The target is a DUF2877 domain-containing protein from Eubacteriales, or possibly one domain of it: MKVRVRICSRLYEALSEQTLEGTLHSCFHRAMNMAYENGLVTFLAKEKSLQPFSLNLDWSGDFMFVKELVRSRGTEMRLNLQGLWIGTYQVFEFETFEILNLKKRQSEILNPAAANFIRSFLSHQEEKGIHGLIEGRTEDVFSAFLASRIEAFREAVQNGERETAVYAAGQLAGGGPGLTPSSDDFLCGYIVSWPENYPWEGFAETVTGAAASRTNDVSGSLLKHAGEGMFSEDVLGLLEGFANCDTEQIRTALKRVACFGSSSGCDFLTGMYYGVIDSNKMGGNRCGKA

The starting design is an 83-residue minibinder: GDDDDDEENKEIFEEMVDKIREMIENGDTADEVKEAVESSEDFYIKSETDWLLQIKDKNLPQSEIRVFQDADGKLLIHPVEPF

The predicted pose of the binder on its target:
């Protein structure tokens, strides 16, 4: 099939240097993952927002047919700038590329109003995942169990206890249902709220690294990307909306972020809420003389 | 064939899920669940914390079983299906 492609710039650069070889890792109706030497490549259908180390295909079909091709044509997948092959069969032919940089730029501490926008939006969302914690609710089994662990992690960060924060992140890992557990999404959202090298140098990388080693491959990949400052285009759109004080951009981006997975988007936003609160509290505490 | 192996592997996964559900209903502990998994040739513990066992299926690499323990010691099973 001939398709137009939107692609993460880091993946485009990797494909410019060599063909990636691997196997089908996981397959869903509107997304699939190829496992290769250094991790996962994510393929996304037309309506999906671009993710780190992924490509979005201008294509409205169902990726589940790829499982049948792997069964009938062999397990070897090859990916380059010309397309995707399963054995000798070319599944997709890439016609054009729109290349997007998904690296979060160095930013200031987000305005405290960002937390208000997130909280207000989440208050109208279905009670799934952990966002009820913002309102003190622990009716969801995972919320009740994660509340004290989230608190311990946040306290370690706010106290500058680097090794304790890394340990607590590792204890949070994998906490939740599915391939993107609520605690992992929380950590990604928490990380995005902090300026580069805050609260200390290597914070994002070491926190997400500890969690990524203790969770599944899909969520672990997202955590590793977050540690490198890489986030979805919708998350970057939300950050831009906050920076510009653009209410319509904020509202649209909140909806798009919240649509990721069943509860994963709202779990990410929960982490972002607390990250905004905590980064502003520590930024305010810097008012003392140093 | 390969289709027969896929059905057998799904049955093995479902049998372990059912075994753990029964153990939870019988009031067995997280350590007893861990021992049952470790005695199996088809499963292993990928990761363990004070509240979560991540159990991998050797035959279905996209599948796993998570067993959570709340503050009261109550267990909750959450299987992640093979597809």
């Amino acid at each position: 099939m001939k398709v137009r492609v939107r692609i993460c710039s880091r993946l485009y650069e990797a494909l410019s240097e060599q063909t990636l070889e691997g196997t089908l890792h996981s397959c869903f109706h509107r997304a699939m993952n190829m496992a290769y030497e250094n991790g996962l490549v994510t393929f996304l259908a037309k309506e999906k927002s671009l993710q780190p180390f992924s490509l979005n295909l201008d294509w409205s079909g169902d990726f589940m047919f790829v499982k049948e091709l792997v069964r009938s044509r062999g397990t070897e997948m090859r990916l380059n700038l010309q397309g995707l092959w399963i054995g000798t069969y070319q599944v997709f032919e890439f016609e054009t590329f729109e290349i997007l940089n998904l690296k979060k730029r160095q930013s200031e501490i987000l305005n405290p109003a960002a937390a208000n926008f997130i909280r207000s939006f989440l208050s109208h969302q279905e009670e799934k995942g952990i966002h009820g914690l913002i309102e003190g609710r622990t009716e969801d089994v995972f919320s009740a169990f994660l509340a004290s662990r989230i608190e311990a992690f946040r306290e370690a960060v706010q106290n500058g206890e680097r090794e304790t924060a890394v340990y607590a992140a590792g204890q949070l890992a994998g906490g939740g249902p599915g391939l993107t557990p609520s605690s992992d999404d929380f950590l990604c959202g928490y990380i995005v709220s902090w300026p580069e090298n805050y609260p200390w140098e290597g914070f994002a990388e070491t926190v997400t690294g500890a969690a990524a080693s203790r969770t599944n491959d899909v969520s672990g990949s997202l955590l590793k990307h977050a540690g490198e400052g890489m986030f979805s285009e919708d998350v970057l759109g939300l950050l831009e909306g906050f920076a510009n004080c653009d209410t319509e951009q904020i509202r649209t981006a909140l909806k798009r972020v919240a649509c990721f997975g069943s509860s994963s988007g709202c779990d990410f936003l929960t982490g972002m809420y607390y990250g905004v609160i905590d980064s502003n509290k520590m930024g305010g505490n810097r008012c003392g003389k140093a | 064939g390969d289709d027969d192996d896929d059905e057998e592997n799904k049955e093995i996964f479902e049998e372990m899920v059912d075994k753990i559900r029964e153990m939870i209903e019988n009031g067995d502990t997280a350590d007893e669940v861990k021992e049952a998994v470790e005695s199996s040739e088809d499963f292993y513990i990928k990761s363990e914390t004070d509240w979560l066992l991540q159990i991998k299926d050797k035959n279905l690499p996209q599948s796993e079983i998570r067993v959570f323990q709340d503050a009261d010691g109550k267990l909750l099973i959450h299987p992640v299906e093979p597809f």

The site centres on a glycine-rich target loop, Gly174 to Gly178, where the backbone is open to hydrogen bonding. Nearby lie a helix carrying Phe142, Phe145, Leu146 and Arg149, along with Gln171, the stretch from Arg214 to Asp217, and a strand bearing His25 and Ser26. The binder meets this surface with its strands and their connecting loops.

All structures and outcomes here are computed from models of the interface, and none is measured. Each trial mutates the template, meaning the best design so far, and is compared with it.

The first trial, K46R, is worth a look because it doesn't move predicted binding. The binder's Lys46, in its first strand, hydrogen bonds to the backbone of target Thr215. Arginine keeps that bond and adds a salt bridge with target Asp217. Exposed charges are already well served by water, which may be why the pairing brings no clear gain. The template keeps lysine.

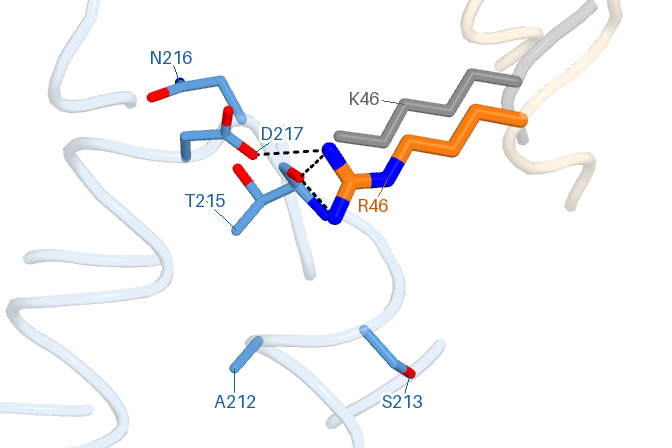
K46R near target Thr215 and Asp217, with the old side chain in gray, the new one in orange and target residues in blue. Each close-up shows one of several predicted models, with close polar atoms joined by dashes; some don't hold up in repeat predictions, and the text doesn't count them.

If you make S47A, L52M and R66E together, predicted binding goes down sharply. In the template, Ser47 in the first strand grazes target Arg214, Leu52 in the second rests on Gly174, and Arg66 in the third hydrogen bonds to the backbone of Gly176 and Gly178. The variant cannot be placed reliably on the target. R66E is a natural suspect, since glutamate cannot donate hydrogen bonds to backbone carbonyls as arginine does, but the trial doesn't separate the mutations. None is kept.

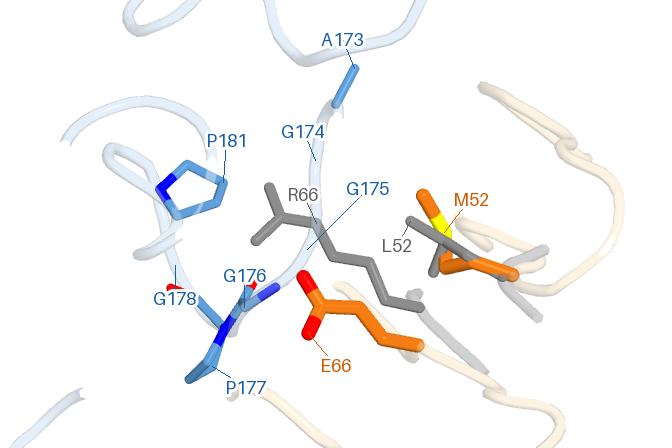
R66E and L52M beside the target loop from Ala173 to Gly178, and Pro181.

The P82V variant is predicted to leave the binder better able to bind. Pro82, in the binder's C-terminal tail, has no lasting contact with the target, whereas valine settles against target Leu179. Covering an exposed leucine with a branched hydrophobic side chain is a plausible source of the gain, and losing the proline ring may also let the tail adjust. Val82 joins the template.

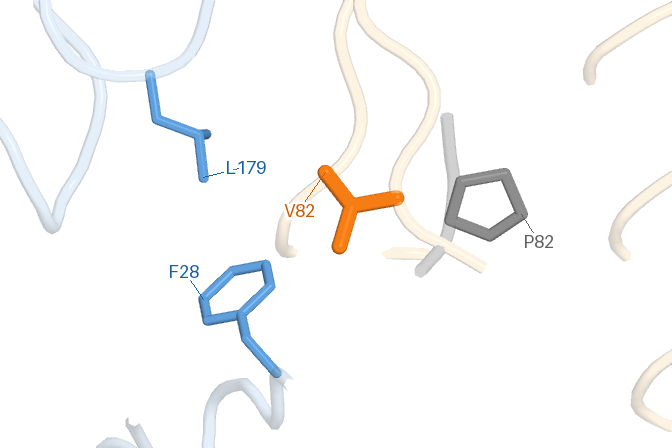
P82V with target Phe28 and Leu179.

H78M deserves a look because it leaves predicted binding about where it is. His78, in the binder's fourth strand, lies against target Phe142 and Pro177, and methionine touches the same residues. A ring and a flexible chain seem to cover this nonpolar patch equally well. Histidine stays.

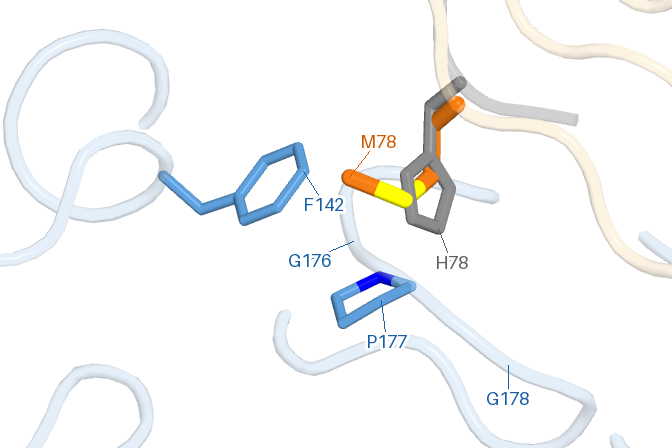
H78M with target Phe142 and Pro177.

If you make Q62Y, predicted binding stays put. The binder's Gln62 sits in a loop, touching target His25 and Ser26 and hydrogen bonding to the His25 backbone. Tyrosine keeps only the packing against His25. Elsewhere, binder His78 gains a hydrogen bond to the target's Gly178 backbone and Val82 reaches target Ser26, while Leu76 loses touch with target Phe145. These changes may simply cancel, and the template is unchanged.

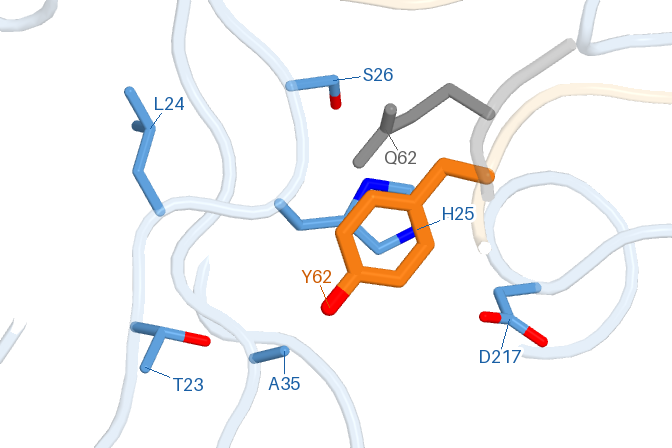
Q62Y beside target Leu24, His25 and Ser26.

The W51E variant is expected to be far less able to bind. Trp51, in the loop after the binder's first strand, lies across target Phe145, Leu146, Arg149 and Gly175 and hydrogen bonds to the backbone of Gln171. With glutamate, no dependable pose emerges. One might expect an acid to suit Arg149, but a short, charged side chain may be a poor match for the surrounding hydrophobic surface, particularly with the binder's Asp50 next door. Trp51 remains.

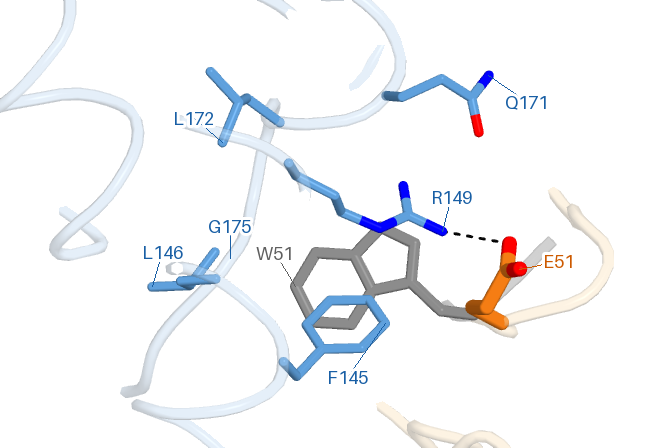
W51E among target Phe145, Leu146, Arg149 and Gln171.

E64I merits a look because it improves predicted binding. Position 64 is in the binder's third strand, and both glutamate and isoleucine only brush target Asn216, so direct contact doesn't explain the result. The differences appear further along the strand. Arg66 gains a hydrogen bond to the backbone of target Gly174 and a contact with Pro181, and Phe68 packs against Gly176. Isoleucine favors strand geometry and, unlike glutamate, offers no charge to compete for Arg66, so it may help by positioning its neighbors. Ile64 is carried forward.

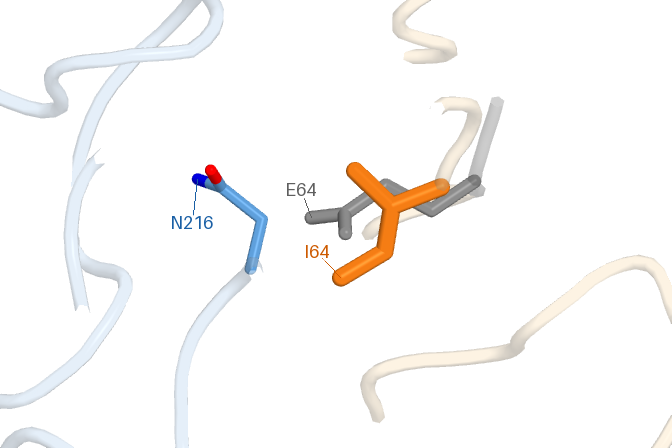
E64I next to target Asn216.

If you make E8L, Q62A and F68Y together, predicted binding goes up. Position 8, in the binder's first helix, makes no regular target contact with either side chain. Gln62 touches only His25 in the current template, while the smaller alanine fits against both His25 and Ser26. The neighboring binder Pro61 now packs against His25 too and hydrogen bonds to it through its own backbone, suggesting that the loop sits closer.

In the third strand, Phe68 lies against target Phe142, Phe145, Gly175 and Gly176. Tyrosine retains Phe142 and trades the other packing for hydrogen bonds to the backbone of Gly174 and Gly176. The trial cannot apportion the credit, and all three mutations enter the template.

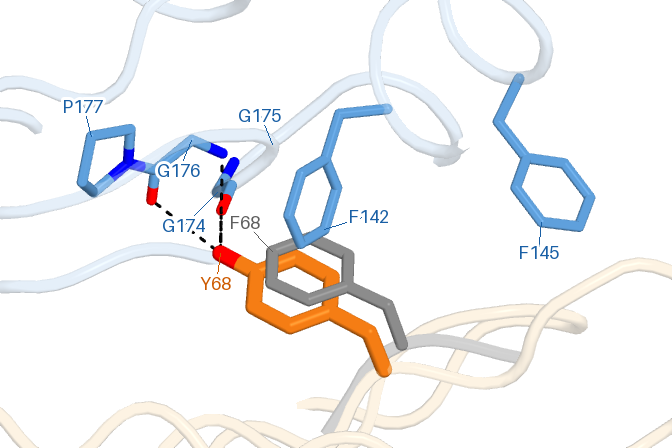
F68Y with target Phe142, Phe145 and the loop from Gly174 to Pro177.

The variant combining E48P, A62M and Y68R is predicted to be much less able to bind, and its position on the target becomes uncertain. The binder's Glu48, in the first strand, uses its backbone to hydrogen bond with target Arg214, and proline both lacks a backbone NH and distorts strands. Methionine adds bulk where Ala62 meets His25 and Ser26, although the earlier template tolerates tyrosine there. Arginine removes the Tyr68 ring from target Phe142 and puts another positive charge near binder Arg66. Any of these could contribute, and none is kept.

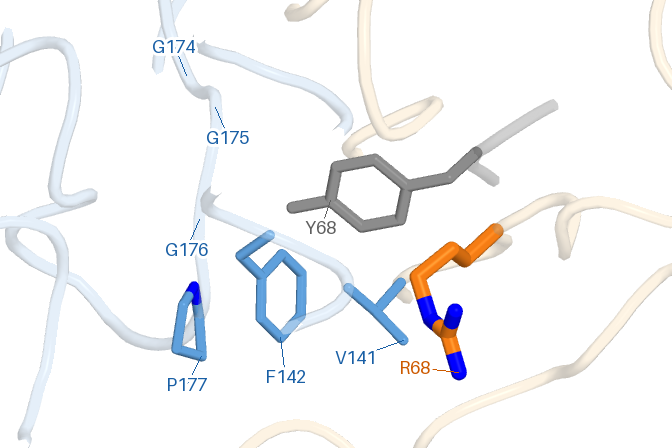
Y68R with target Val141, Phe142 and the loop from Gly174 to Pro177.

D50Y is worth examining because it severely impairs predicted binding. Asp50, in the binder loop that holds Trp51, forms a salt bridge with target Arg149. The tyrosine variant has no trustworthy pose, so its contacts can't be read. Losing the charge pair is a likely cause, though the large ring may also crowd the site or disturb a turn that suits aspartate. Asp50 stays.

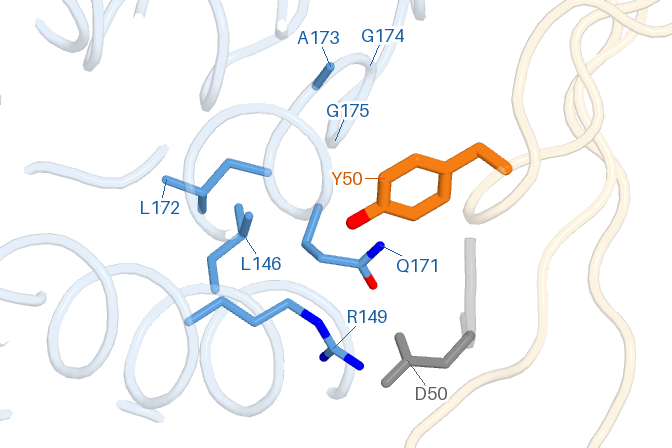
D50Y, laid onto the template's pose, near target Leu146, Arg149 and Gln171.

If you make T49L, predicted binding falls steeply, and the model again fails to settle on a pose. Thr49, in the binder's first strand, rests against target Gln171. Leucine is longer and lacks both threonine's hydroxyl and its strand-friendly branching next to the backbone. It may fit poorly against this polar neighbor or reshape the following loop. The template keeps threonine.

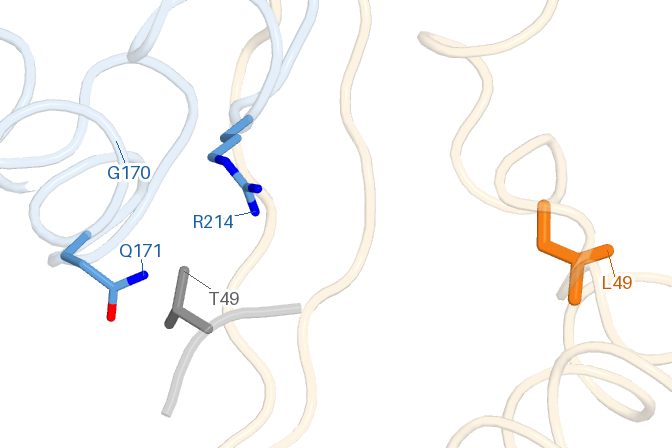
T49L, laid onto the template's pose, with target Gly170, Gln171 and Arg214.

The Y68F variant is predicted to be about as able to bind as the template. Restoring the binder's original phenylalanine removes the hydrogen bonds to target Gly174 and Gly176, but the ring holds on to Phe142 and packs against Phe145 and Gly176. Binder Ala62 also loses contact with target Ser26. Packing appears to compensate for the missing hydroxyl, which suggests that the earlier triple mutation's gain doesn't depend on tyrosine. Tyr68 stays in the template.

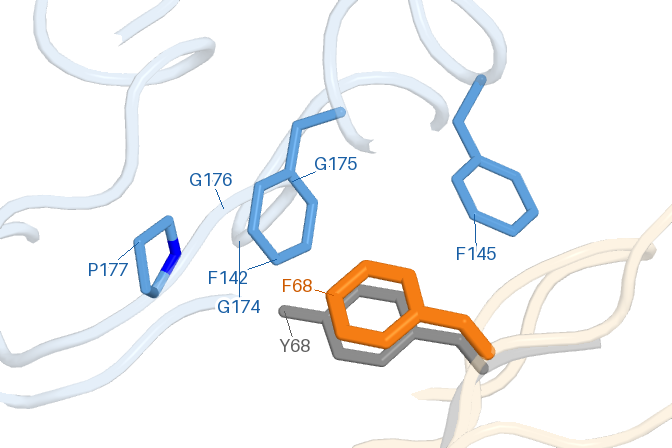
Y68F with target Phe142, Phe145, Gly174 and Gly176.

L52Y repays a look because it greatly weakens predicted binding. Like the binder's Leu52, tyrosine lies against target Gly174, and it adds packing with Ala173 and hydrogen bonds to the backbone of Ala173 and Arg214. Binder Ser47 also gains a bond to the Arg214 backbone, while Gln54 shifts from target Arg214 to Thr215. These contacts don't account for the loss. The larger ring may strain the fit, a reminder that extra hydrogen bonds need not make a better interface. Leu52 remains.

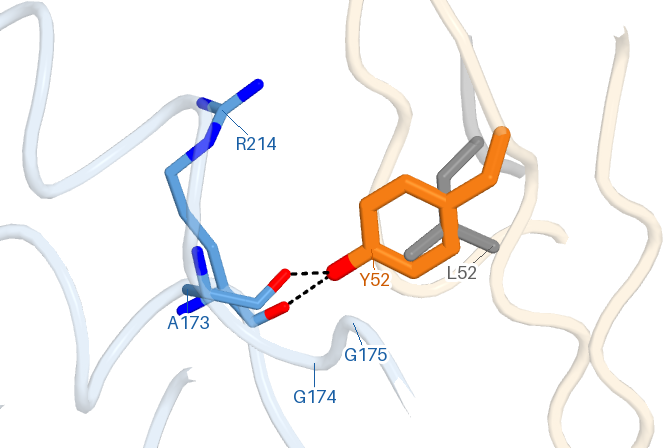
L52Y with target Ala173, Gly174, Gly175 and Arg214.

If you make W51R, predicted binding holds about steady. The binder loses tryptophan's packing against the target helix and its bond to Gln171, and the new arginine sits close to the like charge of target Arg149. Binder Asp50 gains a backbone hydrogen bond to Arg149, but Glu48 loses its bond to Arg214 and Asp70 leaves target Phe145. The contacts don't explain this tolerance. Set beside W51E, it suggests that an aromatic ring is not essential here, and that side-chain length or the sign of the charge matters. The template keeps tryptophan.

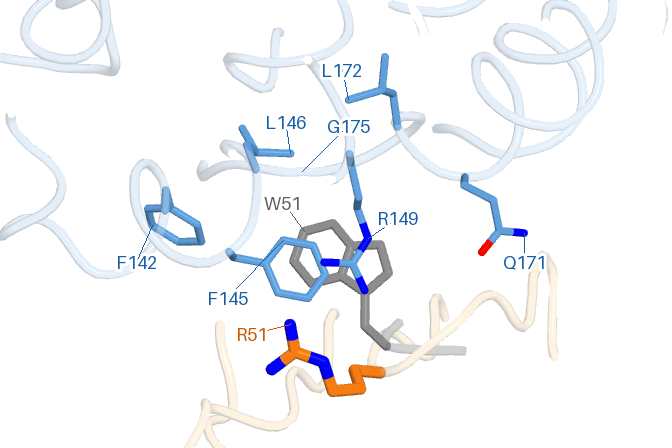
W51R among target Phe145, Leu146, Arg149 and Gln171.

The best design overall carries E8L, Q62A, E64I, F68Y and P82V: GDDDDDELNKEIFEEMVDKIREMIENGDTADEVKEAVESSEDFYIKSETDWLLQIKDKNLPASIIRVYQDADGKLLIHPVEVF

It is predicted to bind far better than the starting design, with a confidently modelled interface. At its edges, binder Val82 touches target Phe28 as well as Leu179, the Phe83 backbone hydrogen bonds to target Lys67, and Asp3 forms a salt bridge with target Arg71.

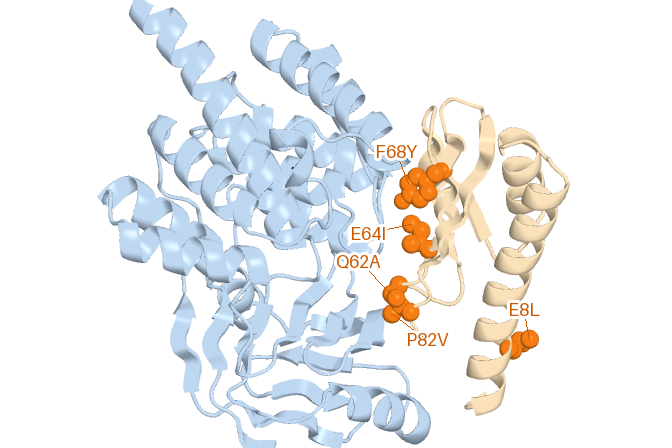
The whole final complex, with the target in pale blue, the binder in pale orange and side chains that differ from the start as orange spheres.

The predictions favor a binder that preserves the run of Thr49, Asp50 and Leu52: a compact residue against target Gln171, an acid facing Arg149 and a modest aliphatic side chain over Gly174. Tryptophan at binder position 51 covers the target helix, although arginine is tolerated. The target's glycine-rich loop is served by hydrogen bonds from Arg66, which is never tested alone, and by either aromatic residue tried at 68, resting on Phe142. Branched hydrophobic residues are favored at 64 in the strand and at 82 against target Leu179, while positions 46, 62 and 78 allow some variety.

The models argue against leucine at 49, tyrosine at 50 or 52, and glutamate at 51. Glutamate at 66, proline at 48 and arginine at 68 also call for caution, though each appears only as part of a combination.